User: My target is a bacterial ThiS family protein: MVRVVFTANLERHLSCPEETVSGTTVREALEAVFETQQQLRGYILDDQSRLRQHMVIFVDGQTIVDRVNLSDSISPDSEIYVMQALSGG
My starting design is an 84-residue minibinder: SLRRRLVAKALGELFKIATRAIKKGQVEREAAYKVVARFIMIFLNEPDLERAKRRVRRAIRRFVKKNGVPQKVLREMFEVVNAI
How does it sit?

Model: Two binder helices lie against the target's strands. On the first, Arg4 pairs with target Glu79, Leu11 meets target Tyr81, and Phe15 covers target Val56, Met83, Gln84 and Ala85. On the second, Val36, Ala37 and Ile40 gather around target Phe58. All structures and binding outcomes here come from computation rather than measurement.

User: Where does L11Y+K23D stand relative to the start?

Model: Leu11 rests on target Tyr81, and Lys23 on target Gly88. The variant is predicted to fall behind. It finds no reliable placement, and neither change can be blamed alone.

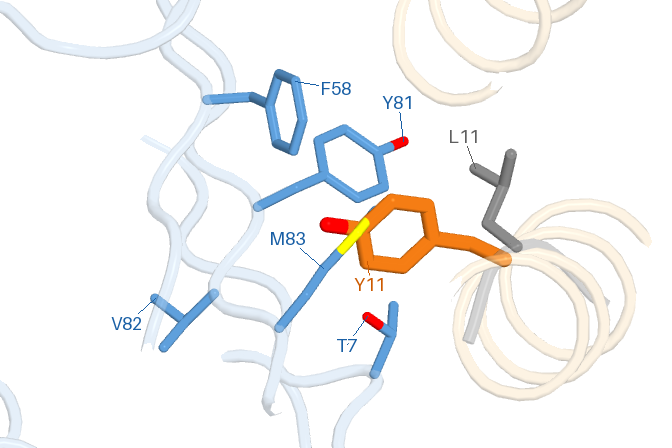
L11Y is overlaid on the earlier pose near target Phe58 and Tyr81, with the old side chain gray, the new orange and target residues blue. Dashes in these pictures mark polar contacts in a single prediction; a bond that most other predictions lack is treated as absent in the text.

User: Before I order R4Q, does it hurt binding?

Model: Arg4 lies against target Arg3 while pairing with target Glu79. Yes, predicted binding suffers. The pose becomes uncertain, perhaps because glutamine cannot form that salt bridge.

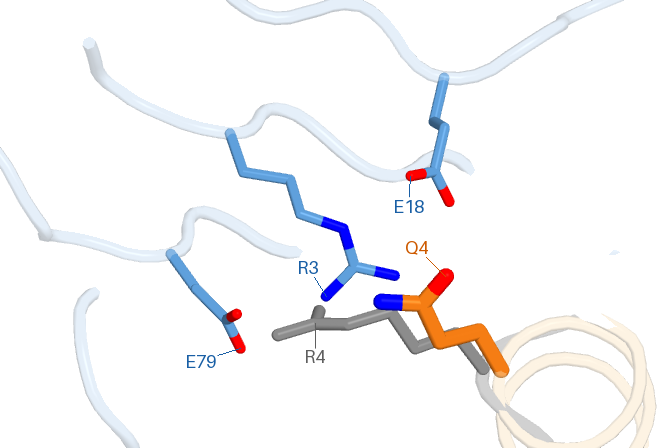
R4Q is shown with target Arg3, Glu18 and Glu79.

User: Is R4S+K16E+T19E bad news?

Model: Besides Arg4, this replaces Lys16, on target Leu86, and Thr19, on target Ala85. No, the prediction is neutral. Ser4 only grazes the target, Glu16 meets target Asn9 and Leu86, and Glu19 keeps threonine's contact. Losses and gains may cancel.

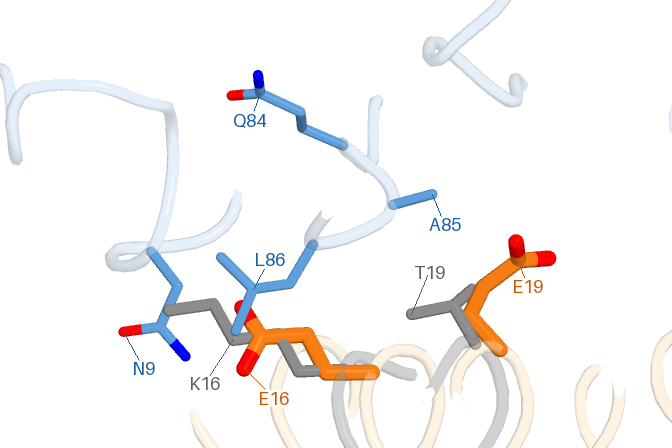
K16E and T19E are shown with target Asn9, Ala85 and Leu86.

User: Where does G12M+T19K stand?

Model: Gly12 skims target Thr7, and Thr19 touches target Ala85. It is modelled behind the running best, still the start. No dependable pose emerges; methionine might crowd the interface, but neither change is isolated.

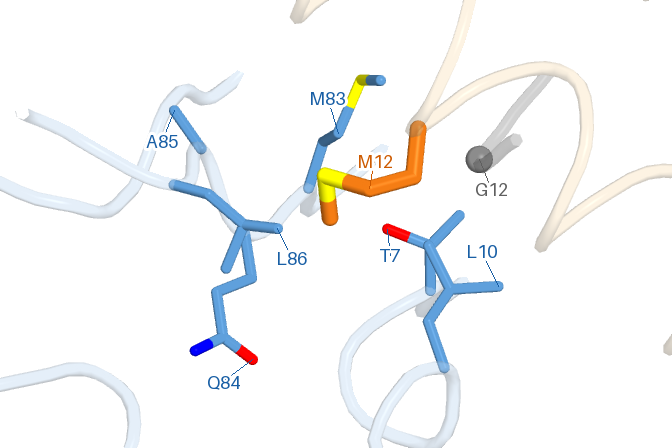
G12M is shown with target Thr7, Leu10 and Met83.

User: Would R20E+L44I hurt binding?

Model: Arg20 brushes target Leu86, and Leu44 leans on target Glu79. No, it is computed as essentially neutral. Both contacts persist, while binder Lys9 and Met41 reach target Ala8 and Asp60 respectively. Isoleucine probably offers an acidic neighbour nothing beyond what leucine does.

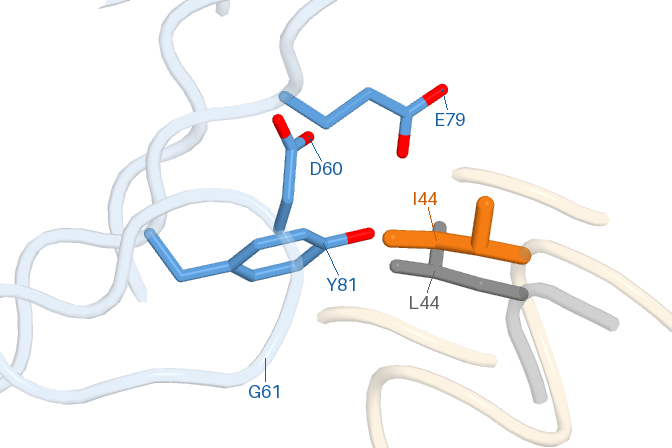
L44I is shown with target Asp60 and Glu79.

User: Real talk, is L44R bad news?

Model: Leu44 sets a hydrocarbon against target Glu79. No, good news: predicted binding rises, making this the running best. Arg44 forms salt bridges with target Asp60 and Glu79 and a hydrogen bond to the backbone of target Asp77. A long, positive side chain seems to suit this acidic patch.

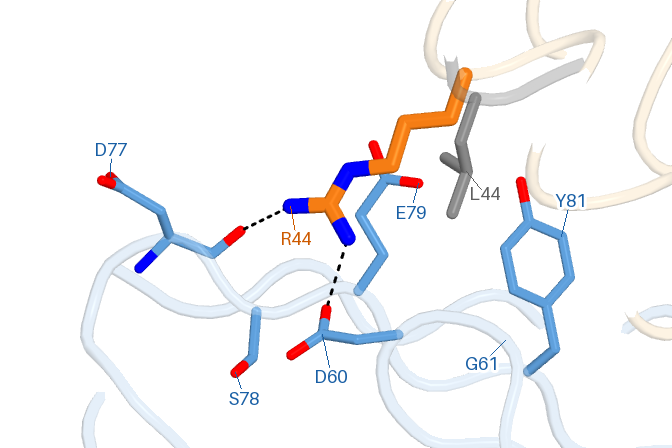
L44R is shown with target Asp60, Asp77 and Glu79.

User: Where does R4D stand against that design?

Model: Arg4 now pairs with target Glu18, beside target Arg3. The variant comes out behind in the prediction. The binder sits differently, and Asp4 has no lasting contact, possibly because nearby target acids repel it.

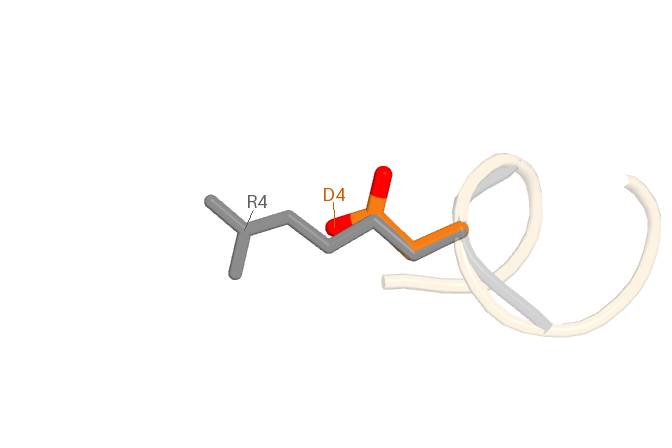
R4D is shown with the old binder overlaid on the new pose.

User: Before F15M goes on the order sheet, does it hurt?

Model: Phe15 spans target Val56, Phe58, Met83, Gln84 and Ala85. Yes, predicted binding suffers greatly. No convincing pose remains, suggesting that a flexible chain cannot replace the broad ring on this largely hydrophobic surface.

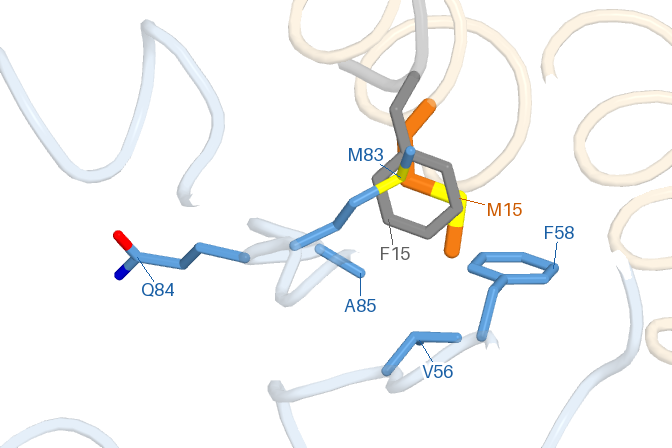
F15M is shown with target Val56, Phe58 and Met83.

User: Is R44A bad news?

Model: Arg44 engages target Asp60, Asp77 and Glu79. Yes, modelled binding drops sharply. The placement becomes unreliable, probably because alanine has neither the reach nor the charge for that patch.

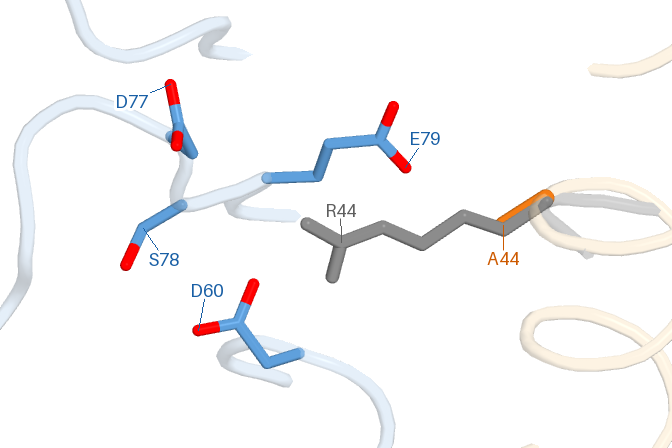
R44A is overlaid on the earlier pose near target Asp60, Asp77 and Glu79.

User: How does K16D compare with the running best?

Model: Lys16 currently rests against target Asn9. The variant is predicted far ahead and is carried forward. Asp16 hydrogen-bonds to that asparagine, whose amide may suit a short acceptor. However, Arg4 loses its salt bridge to target Glu18, and Arg44 its bridge to target Glu79, so the contacts hardly explain so large a gain.

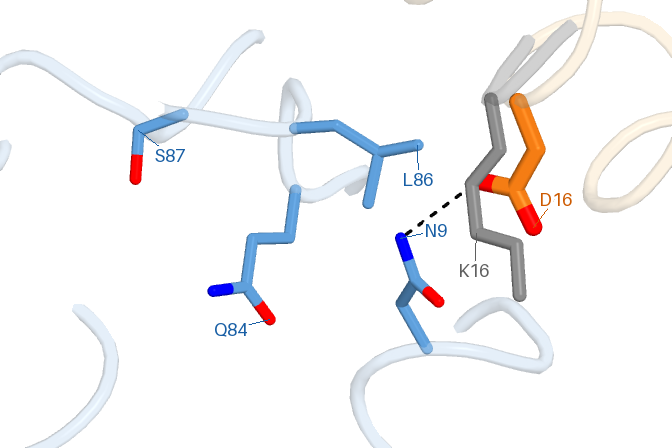
K16D is shown with target Asn9, Gln84 and Leu86.

User: Does D16S hurt binding?

Model: Asp16 has that hydrogen bond to target Asn9. Yes, computed binding suffers badly. Yet Ser16 also makes the bond, and Arg4 regains target Glu18. Aspartate's negative charge may therefore matter more than the bond itself.

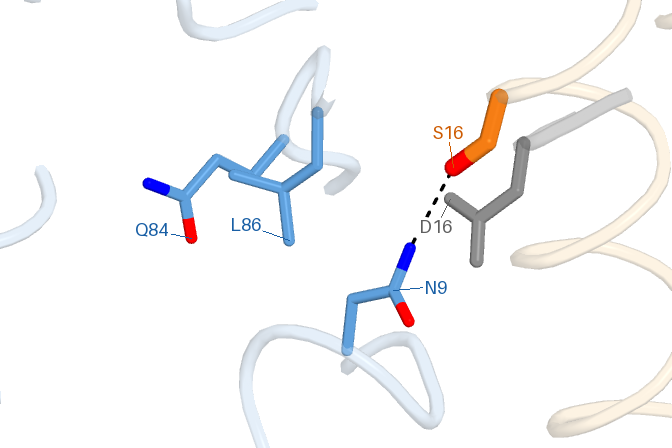
D16S is shown with target Asn9, Gln84 and Leu86.

User: Is R4Q bad news with Asp16 in place?

Model: Here Arg4 lies against target Arg3 without a salt bridge. Yes, binding is expected to suffer. Gln4 keeps the contact and removes a like-charge pairing, so the contacts leave this unexplained; longer-range attraction to target acids may contribute.

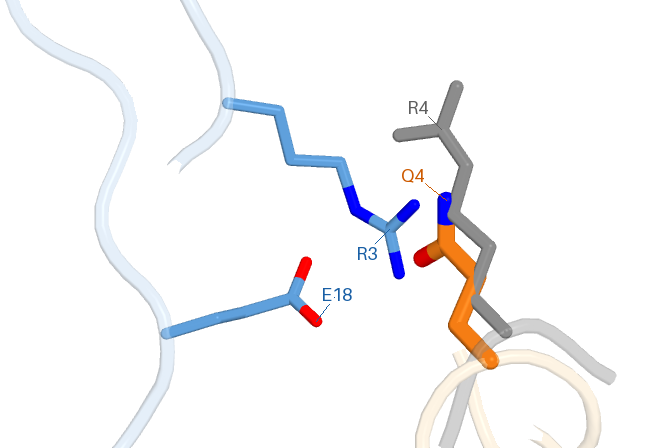
R4Q is shown with target Arg3 and Glu18.

User: Where does K23A+A37S stand?

Model: Lys23 grazes the target's tail, Ser87 to Gly89, and Ala37 touches target Phe58 and Gly61. The pair is modelled ahead and joins the running best. Ala23 settles on target Ser87, and Ser37 hydrogen-bonds to the backbone of target Gly61. Either could help, even as Asp16 loses its bond to target Asn9 and Val36 leaves target Met83.

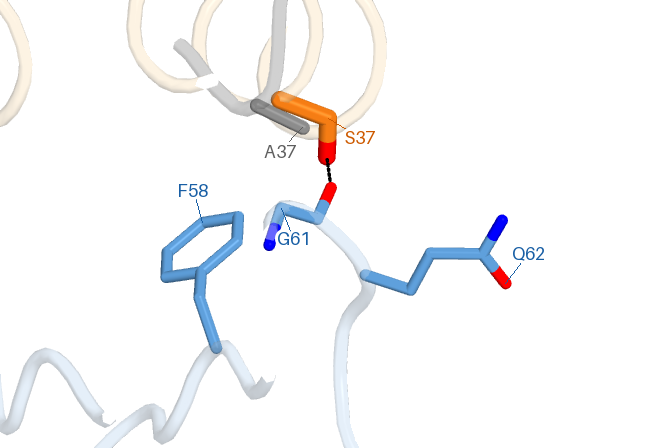
A37S is shown with target Phe58, Gly61 and Gln62.

User: Before I order S37Y, does it hurt?

Model: Ser37 bonds to the backbone of target Gly61. Yes, predicted binding suffers heavily. Tyr37 keeps that bond and presses on target Phe58, but the binder shifts, taking Arg4 off target Arg3 and Leu11 off target Tyr81. Despite added packing elsewhere, the ring seems too bulky.

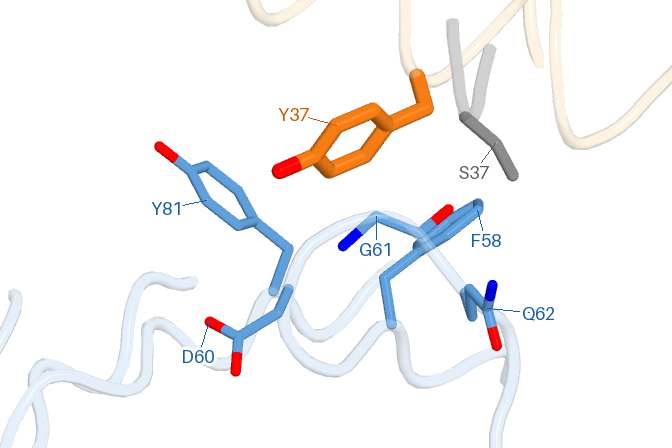
S37Y is shown with target Phe58, Gly61 and Tyr81.

User: Is A8I+S37Y+I40E bad news?

Model: Ala8 skims target Val5 and Tyr81, Ser37 bonds to target Gly61, and Ile40 covers target Phe58, Gly61 and Tyr81. Yes, computed binding falls steeply. In a different pose, Ile8 meets target Ala8, Glu11 and Arg12, Tyr37 bonds to target Glu79, and Glu40 bonds to target Ala8 and Tyr81. Bulk and charge may spoil the original fit, though this trial cannot apportion blame.

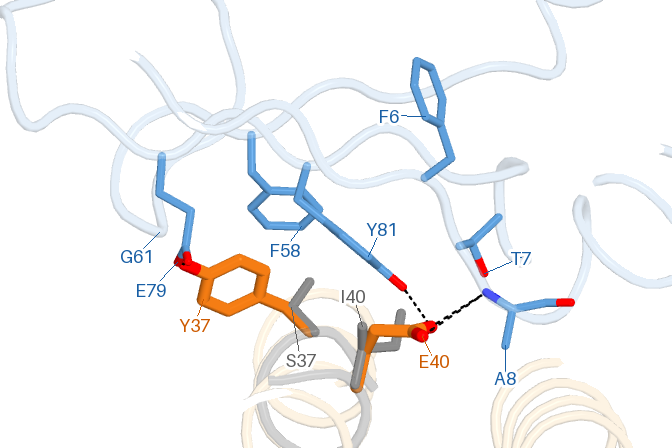
I40E and S37Y are shown near target Ala8, Phe58 and Tyr81, with the old binder overlaid on the new pose.

User: Where does T19E+S37G+F63W stand?

Model: Thr19 touches target Ala85, Ser37 bonds to target Gly61, and Phe63, on the third helix, has no stable target contact. The variant is predicted ahead and becomes the running best. Glu19 keeps threonine's contact, Gly37 only brushes target Phe58 and Gly61, and Trp63 stays off the interface. Binder Tyr33 gains target Phe58, perhaps through a closer approach, but no single change can take the credit.

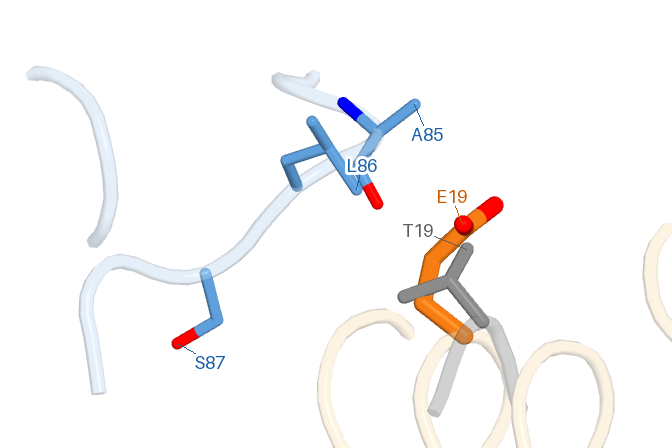
T19E is shown with target Ala85, Leu86 and Ser87.

User: Would R4K hurt binding?

Model: Arg4 touches target Arg3 and again pairs with target Glu18. No, it is modelled as essentially neutral, so arginine stays. Lys4 keeps the first contact without the salt bridge, suggesting that positive charge is enough.

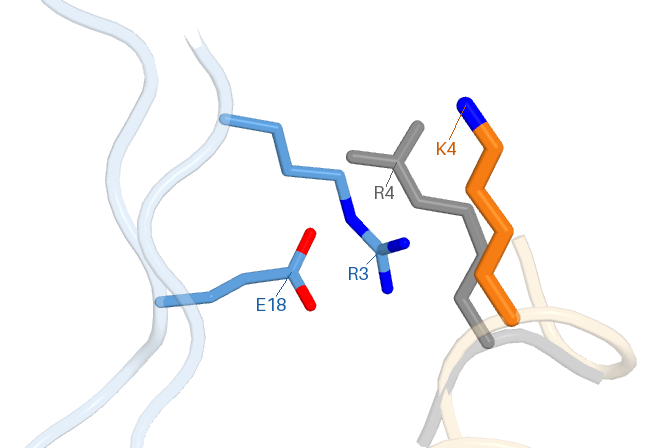
R4K is shown with target Arg3 and Glu18.

User: Is R5N bad news?

Model: Arg5 has no persistent target contact. No, the prediction is neutral, and the change is not kept. Asn5 has none either, which probably explains it.

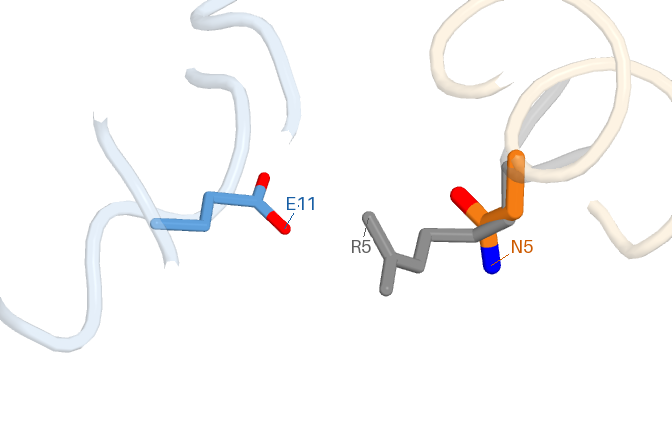
R5N is shown with target Glu11.

User: Which design is best overall, and what does this target want?

Model: The best carries K16D+T19E+K23A+A37G+L44R+F63W and is predicted to bind far better than the start: SLRRRLVAKALGELFDIAERAIAKGQVEREAAYKVVGRFIMIFRNEPDLERAKRRVRRAIRRWVKKNGVPQKVLREMFEVVNAI

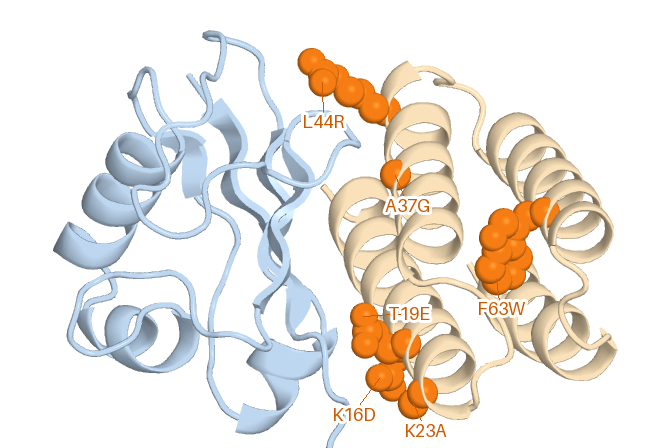
The whole final complex shows the target pale blue, the binder pale orange and side chains differing from the start as orange spheres.

The predictions favor a hydrophobic centre, with binder Phe15's ring over target Val56, Phe58 and Met83, supported by binder Leu11, Tyr33, Val36 and Ile40. Around it, they favor arginine at binder position 44 for target Asp60, Asp77 and Glu79, aspartate at 16 near target Asn9, a positive side chain at 4 and a small residue at 37. Binder Glu19, Ala23, Gly37 and Trp63 are supported only in combination.

They disfavor methionine at 15, alanine at 44, serine in place of Asp16, glutamine or aspartate at 4, and a bulky ring at 37, where extra contacts come with a displaced binder.